Antibody replacements against human ubiquitin-like protein 5

This site on human ubiquitin-like protein 5 mixes flexible lysines and arginines with small nonpolar patches and the end of the protein chain. An antibody that covers it must compensate for stripping water from charged and polar groups.

Target sequence: MIEVVCNDRLGKKVRVKCNTDDTIGDLKKLIAAQTGTRWNKIVLKKWYTIFKDHVSLGDYEIHDGMNLELYYQ

Starting antibody Fv: VH: QVQLVQSGAEVKKPGASVKVSCKASGYTFTDSPMNWMRQAPGQGLEWMGWIMPYFGIPTYADKFQGRVTFTLDTSISTAYMELSRLRSDDTAVYYCARDLDINSDDIDYKWGQGTLVTVSS VL: DVVMTQSPLSLPVTLGQPASISCRSSQSVVAELGNIWLHWYLQKPGQSPQLLIYLASKRYWGVPDRFSGSGSGTDFTLKISRVEAEDVGVYYCMQDFQIPDTFGQGTKLEIK

Computed backbone of the complex, before any changes:
Amino acid sequence: MIEVVCNDRLGKKVRVKCNTDDTIGDLKKLIAAQTGTRWNKIVLKKWYTIFKDHVSLGDYEIHDGMNLELYYQ
Amino acid sequence: QVQLVQSGAEVKKPGASVKVSCKASGYTFTDSPMNWMRQAPGQGLEWMGWIMPYFGIPTYADKFQGRVTFTLDTSISTAYMELSRLRSDDTAVYYCARDLDINSDDIDYKWGQGTLVTVSS
Amino acid sequence: DVVMTQSPLSLPVTLGQPASISCRSSQSVVAELGNIWLHWYLQKPGQSPQLLIYLASKRYWGVPDRFSGSGSGTDFTLKISRVEAEDVGVYYCMQDFQIPDTFGQGTKLEIK
Repeated sequence: MIEVVCNDRLGKKVRVKCNTDDTIGDLKKLIAAQTGTRWNKIVLKKWYTIFKDHVSLGDYEIHDGMNLELYYQ
Repeated sequence: QVQLVQSGAEVKKPGASVKVSCKASGYTFTDSPMNWMRQAPGQGLEWMGWIMPYFGIPTYADKFQGRVTFTLDTSISTAYMELSRLRSDDTAVYYCARDLDINSDDIDYKWGQGTLVTVSS
Repeated sequence: DVVMTQSPLSLPVTLGQPASISCRSSQSVVAELGNIWLHWYLQKPGQSPQLLIYLASKRYWGVPDRFSGSGSGTDFTLKISRVEAEDVGVYYCMQDFQIPDTFGQGTKLEIK
């Protein structure tokens, strides 16, 4: 169990408890549930990397307390 | 091909409840939110809310909060909408609709055929 | 809530003539990365609504090219270059950018 911090462009933070075995798609669905948005409108990035839905958090080496960039598409 | 098949028309008295089913086929049921809308006779469309099947978490429009319940049976790819304490102004055609999936190779967007619910004394 | 306002609400048209329907949203429906979450539906008499245009300007599969959508931000237009008898029905714009999803009031297109 880790906590990821998703930051939008307005500085709003969404803190999500998840597992490193979860996929990016799973993380988007958790964010969607907390924010009342649709998960397929969520884009997660870190620097120049756009995270792909089918890849696990662990495979991207996403760790506890990591900050991700949150965009809406 | 995506299909959404709804249960048949219902006639109810004020104060009763109605439960409308929506059976999905042709896509992965757990990947897309299922929306519920209604349309009173001669009126426009009104969004009632949606349910995300992956978590089974519903979101209700404020107007319906407390009277509507969305549920699922994922084993048969079926969504349900139950509206309680019916009033005559709940007379409408009720629709289920899959969210538009712009990331699909084949954009499949579908509404059910509608279920007429008539509330009369 | 995002209020969607259509005009006109009634649109009698002569067969073969163009038609234009306006939709205005009370706030932007454009996402940060550019998608415009505004869609157009046609409800033919006795049928469920069917998708015509998605993301403001993209024709859904099977929709004739006489239908076009345009606009961005808060002002949107659906155009039919030559109205045919099969185009009769009620046209709705809809946004699903922000919850709750909201529809315009509808524009009833009929042949005069």

All structures here are modelled, and each effect on binding comes from a computed interface score rather than a measurement. Numbering is sequential along each chain. Antibody residues are marked heavy-chain or light-chain, and unmarked residues belong to the target. Each round modifies the best design so far, the incumbent, and is compared with it.

1. The first replacement is heavy-chain D99→E in CDR-H3, made in a starting design with no reliable placement on the target. The variant is predicted to bind more weakly and is dropped. Its placement is also uncertain, so contacts offer no explanation.

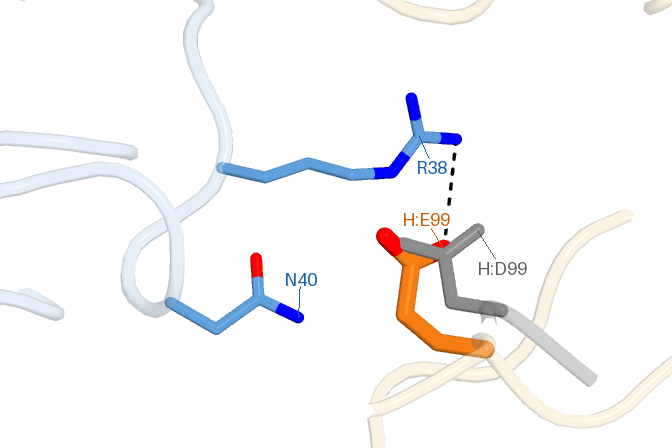
Heavy-chain D99→E, with the old side chain gray, the new one orange, and target R38 and N40 blue. Throughout, dashed lines are the polar contacts of just the one model drawn; some don't hold up in repeat predictions, and the text doesn't count them.

2. Heavy-chain P33→D, D99→E and D101→N are made together, again without reliable starting contacts. This design is predicted to bind far more tightly and becomes the incumbent. Heavy-chain E99 lies against R38 and forms a salt bridge with it, heavy-chain D33 grazes R38 and W39, and heavy-chain N101 grazes W39 and N40. Added negative charge near R38 plausibly helps, although the glutamate alone was insufficient.

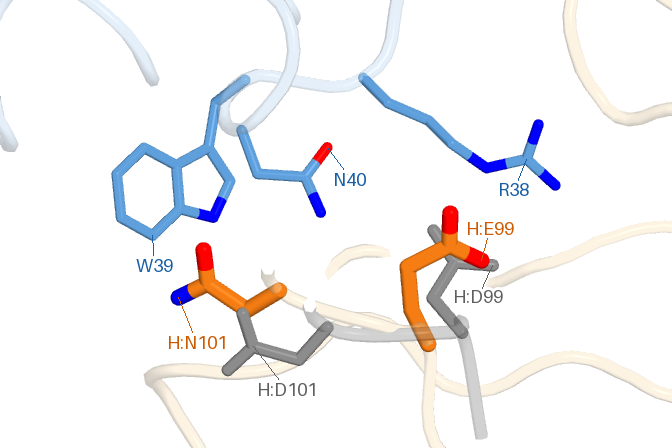
Heavy-chain D99→E and D101→N with target R38, W39 and N40.

3. Light-chain E32→D, L33→M and D101→E alter, respectively, a salt bridge to R9, packing against V43 and Y71 through Q73, and a salt bridge to R38. The set is predicted to be neutral and is not kept. Both bridges and the backbone hydrogen bond from light-chain position 33 to Y72 survive, suggesting tolerance for similar side chains.

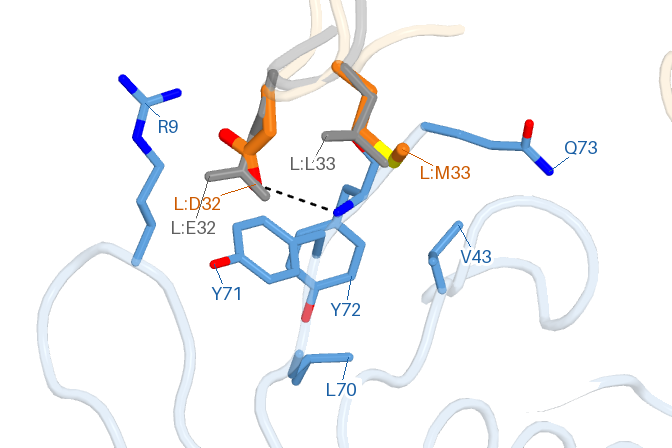
Light-chain L33→M and E32→D with target R9, V43 and L70 through Q73.

4. Heavy-chain F55→E and E99→Q accompany light-chain D96→Y. The old residues respectively contact K29 and L30, pair with R38, and make a backbone hydrogen bond with K41. The result is far inferior by the score and has no dependable placement. Neutralizing a partner of R38 or putting charge beside nonpolar L30 could contribute.

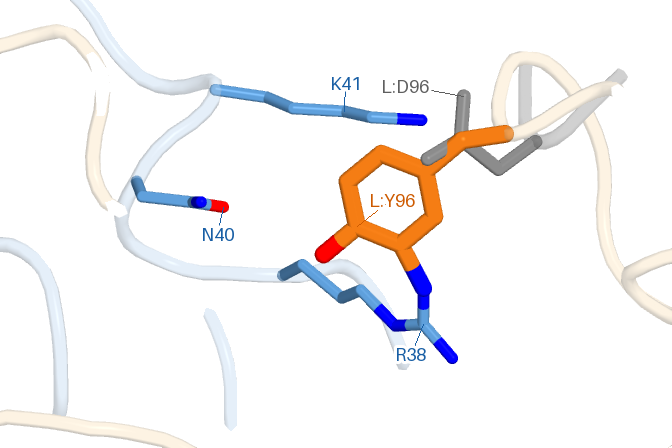
Light-chain D96→Y with target R38, N40 and K41.

5. Heavy-chain Y54→F and N101→D join light-chain E32→D. Beforehand, the tyrosine hydrogen-bonds to D26 and touches K29, the asparagine skims W39 and N40, and the glutamate pairs with R9. Predicted binding is about unchanged, so the incumbent stays. The phenylalanine retains only the K29 contact, while light-chain D32 still reaches R9. The D26 bond may be dispensable, or offset by a new bridge from heavy-chain E99 to K41.

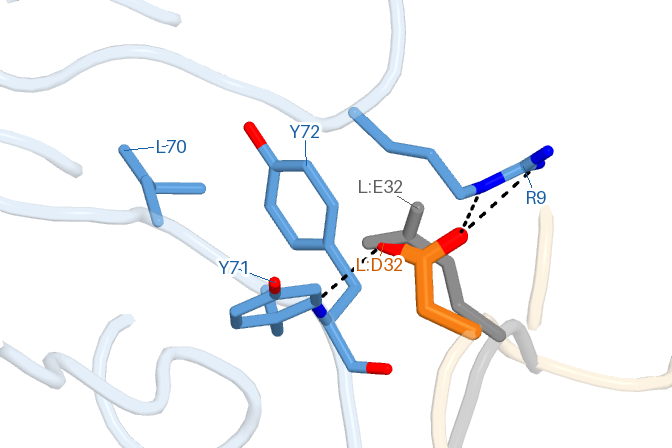
Light-chain E32→D with target R9, L70, Y71 and Y72.

6. Heavy-chain N101→S comes with light-chain A31→F and W37→Q. The asparagine brushes W39 and N40, the alanine touches Q73, and the framework tryptophan rests against K41 and Q73, hydrogen-bonding to the latter's backbone. The combination is predicted to be slightly deleterious. Light-chain F31 covers K41, Y72 and Q73, while light-chain Q37 only hydrogen-bonds to K41. The new ring may partly compensate for the lost one.

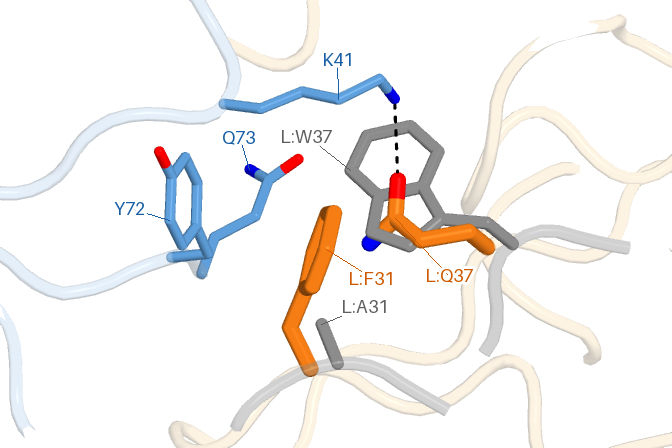
Light-chain A31→F and W37→Q with target K41, Y72 and Q73.

7. Light-chain A31→I, L33→M and W37→E each replace a residue touching Q73. The variant is predicted to bind more weakly. The isoleucine contacts Y72 and Q73 and the glutamate pairs with K41, but the methionine retains only Y71, and light-chain E32 loses its R9 bridge. A new charge pair apparently cannot make up for a looser hold around the target's C-terminus.

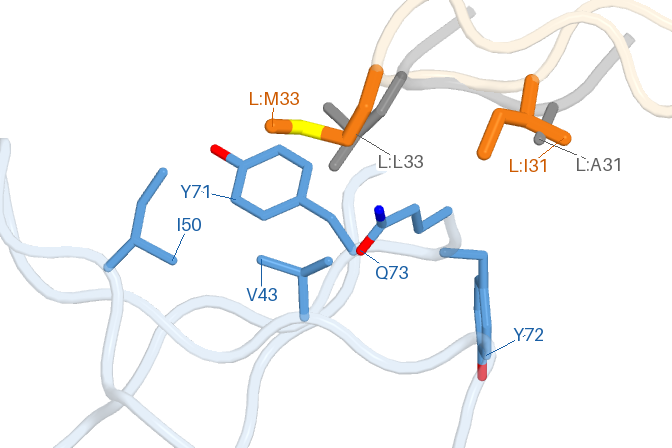
Light-chain L33→M and A31→I with target V43, I50 and Y71 through Q73.

8. Heavy-chain D33→S, N101→D and I102→V change residues that respectively graze R38 and W39, graze W39 and N40, and lean on Q73. The set is predicted to be strongly deleterious. No reliable binding geometry remains. Since heavy-chain D101 is tolerated in round 5, suspicion falls on the lost acid near R38 or the shortened isoleucine.

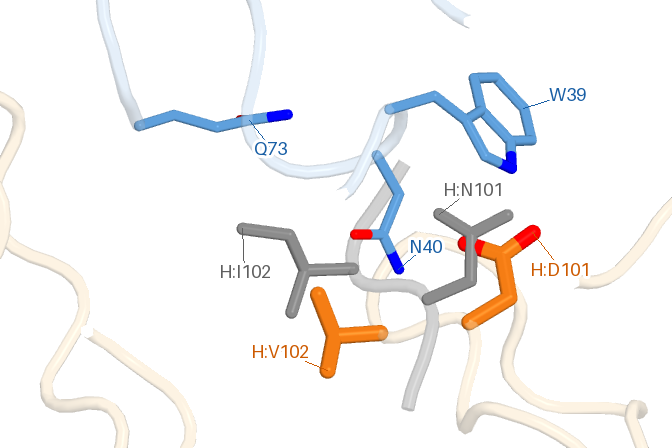
Heavy-chain N101→D and I102→V with target W39, N40 and Q73.

9. Light-chain F97→N replaces a CDR-L3 ring in marginal contact with K41. The design is predicted to bind more tightly and becomes the incumbent. The asparagine's contact is equally marginal, so although the gain belongs to this replacement, its contacts do not explain it.

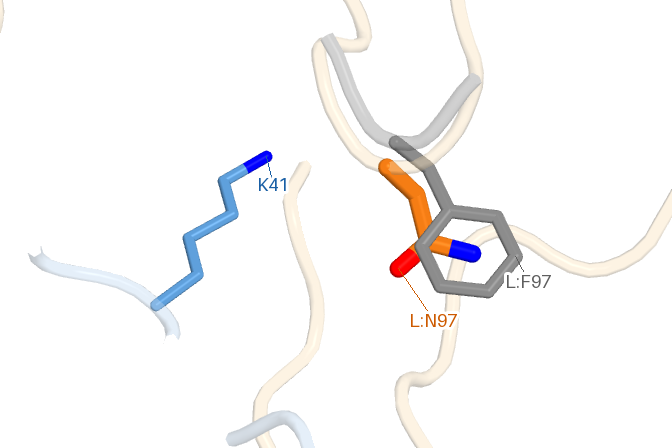
Light-chain F97→N with target K41.

10. Heavy-chain E99→D and N101→D, with light-chain E32→D, alter partners of R38, N40 and R9, respectively. The variant is about level by the score and is not adopted. Both shortened acids keep their salt bridges, suggesting that the flexible arginines accommodate either length.

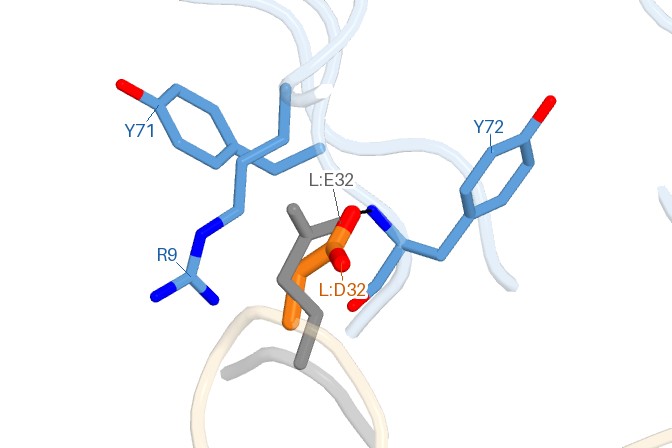
Light-chain E32→D with target R9, Y71 and Y72.

11. In heavy-chain S32→D, N101→D and D105→E, only the old asparagine has a steady target contact, with N40. The combination is predicted to be deleterious. Both new aspartates merely brush N40, the glutamate makes no lasting contact, and heavy-chain D31 loses its K29 bridge. Crowded negative charges may disturb the loops.

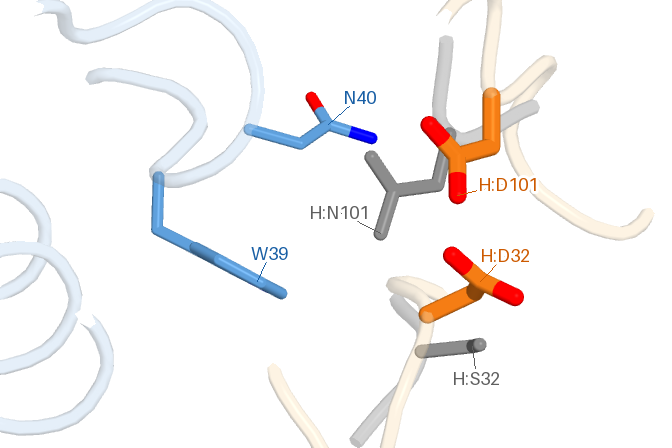
Heavy-chain N101→D and S32→D with target W39 and N40.

12. Light-chain L33→Y, W37→S and D96→Y replace the leucine against V43 and the C-terminal residues, the tryptophan against K41 and Q73, and an aspartate now salt-bridged to K41. This design is predicted to bind far more weakly. Light-chain Y33 reaches I50, and light-chain S37 and Y96 both contact K41, but the aspartate's bridge and the tryptophan's packing disappear. Those losses probably outweigh the additions.

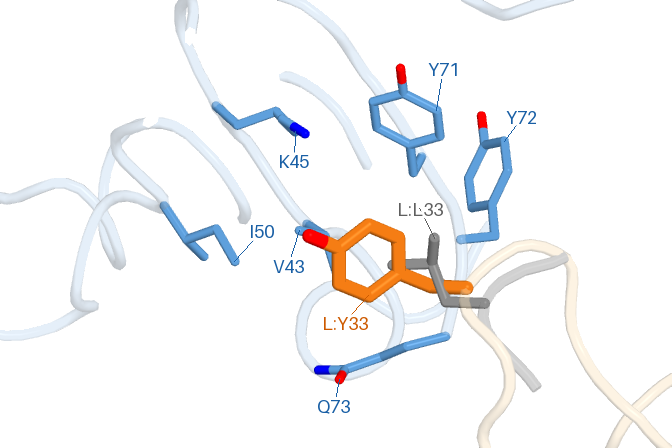
Light-chain L33→Y with target V43, K45, I50 and Y71 through Q73.

13. Heavy-chain M52→W and N101→E are combined with light-chain D96→W. The old residues respectively lie against K29 and A32, touch N40, and pair with K41. By the score, the variant is far inferior. It cannot be placed with confidence, perhaps because of the added bulk or the lost partner for K41.

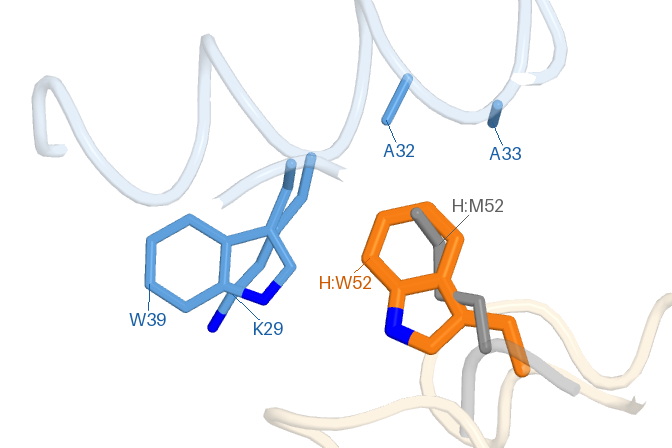
Heavy-chain M52→W with target K29, A32, A33 and W39.

14. Heavy-chain W50→E accompanies light-chain A31→L and D96→S. The tryptophan covers G36, T37 and R38, the alanine touches Q73, and the aspartate pairs with K41. Weaker binding is predicted. Heavy-chain E50 bridges to R38 and light-chain L31 adds contact with K41 and Y72, while light-chain S96 makes only backbone hydrogen bonds. These seem a poor trade for aromatic packing and the K41 bridge.

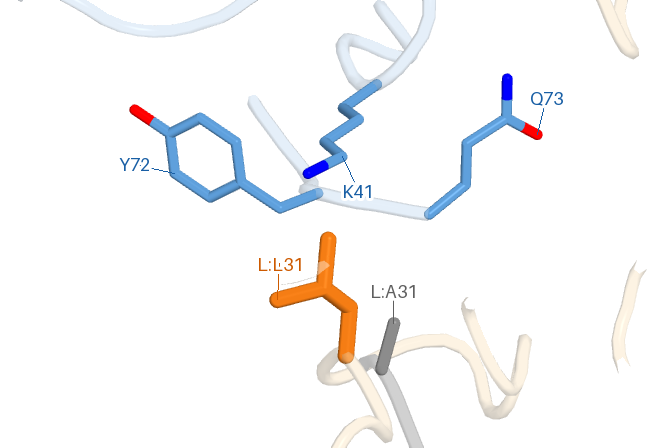
Light-chain A31→L with target K41, Y72 and Q73.

15. Heavy-chain F55→L, N101→D and S104→L replace a ring against K29, L30 and A33, an asparagine against N40, and a serine without steady contact. The result is superior by the score and becomes the incumbent. Heavy-chain L55 touches only L30, heavy-chain D101 stays against N40, and heavy-chain L104 has no lasting partner. Heavy-chain Y54 gains packing against D26, possibly because its neighbor is smaller, but no replacement can be credited individually.

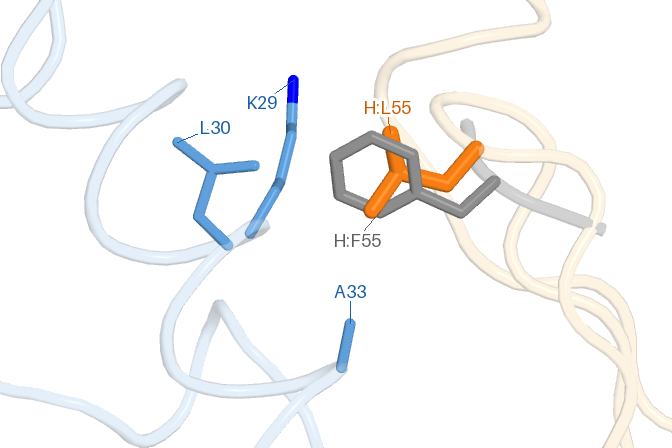
Heavy-chain F55→L with target K29, L30 and A33.

16. Light-chain E32→M, W37→Q and D96→E alter the acid bonded to R9 and the Y72 backbone, the ring against K41 and Q73, and the acid paired with K41. The predicted effect is strongly deleterious. Light-chain E96 keeps its bridge, but the methionine only packs and the glutamine retains just the Q73 backbone bond. Heavy-chain E99 also releases R38. Lost arginine pairing and ring packing are likely causes.

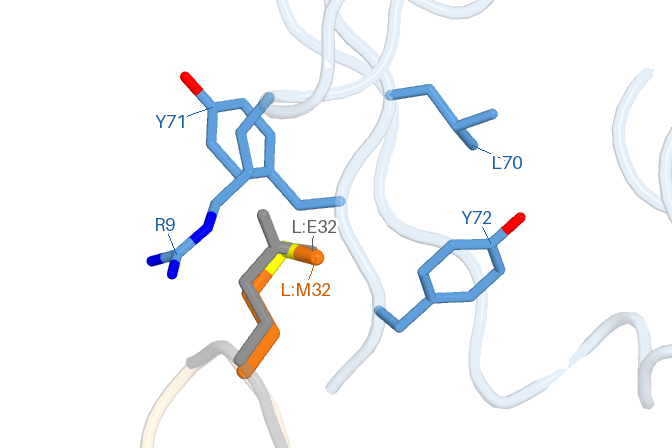
Light-chain E32→M with target R9, L70, Y71 and Y72.

17. Heavy-chain D105→P and light-chain K58→E and Q98→H all change residues without steady target contacts. The variant is predicted to bind slightly more weakly. The new residues also lack such contacts, yet heavy-chain D31 loses its bonds with K29 and W39, and heavy-chain N103 its bond with N40. An indirect change in loop shape is possible.

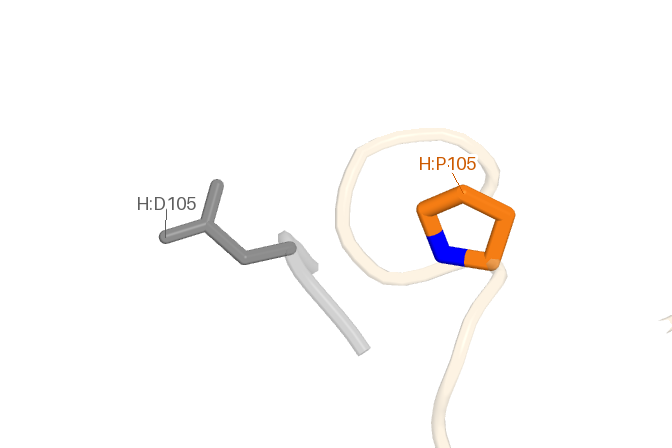
Heavy-chain D105→P, with the old binder laid onto the new pose and no target residue near enough to draw.

The best design comes from round 15 and carries heavy-chain P33→D, F55→L, D99→E and S104→L with light-chain F97→N, heavy-chain position 101 having returned to aspartate. It is predicted to bind far more tightly than the start, with moderate confidence in the modelled interface.

Final sequence: VH: QVQLVQSGAEVKKPGASVKVSCKASGYTFTDSDMNWMRQAPGQGLEWMGWIMPYLGIPTYADKFQGRVTFTLDTSISTAYMELSRLRSDDTAVYYCARELDINLDDIDYKWGQGTLVTVSS VL: DVVMTQSPLSLPVTLGQPASISCRSSQSVVAELGNIWLHWYLQKPGQSPQLLIYLASKRYWGVPDRFSGSGSGTDFTLKISRVEAEDVGVYYCMQDNQIPDTFGQGTKLEIK

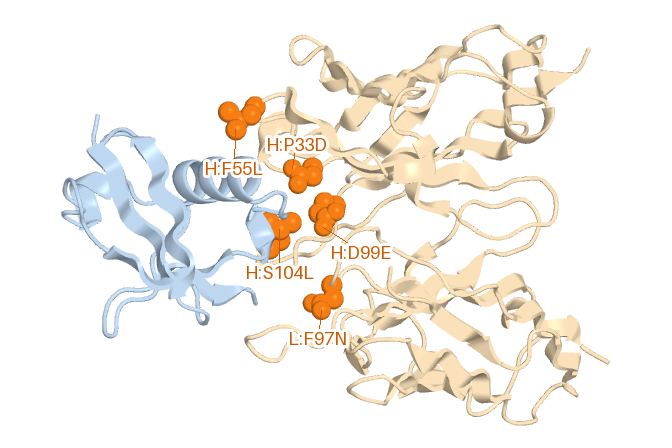
The final complex, with the target pale blue, the binder pale orange, and side chains that differ from the start as orange spheres.

The predictions favor acids positioned to meet the target's basic residues: heavy-chain E99 and light-chain D101 at R38, heavy-chain D31 at K29, light-chain E32 at R9, and light-chain D96 at K41. Either acid length appears acceptable at heavy-chain 99 and light-chain 32 and 101. Asparagine is favored over phenylalanine at light-chain 97, and heavy-chain D33 may help, though it is never tested alone.

Around these charges, the predictions favor aromatic and aliphatic packing. Heavy-chain W50 covers T37 and R38, while heavy-chain M52, Y54, L55 and I57 line the helix from D26 to A33. Light-chain L33 and W37 hold the C-terminal residues through packing and hydrogen bonds to their backbone.

They disfavor trading either tryptophan for a polar residue, putting a large aromatic at light-chain 96, and adding acids that have no basic partner. These cautions rest on combined replacements, so each position's share remains uncertain.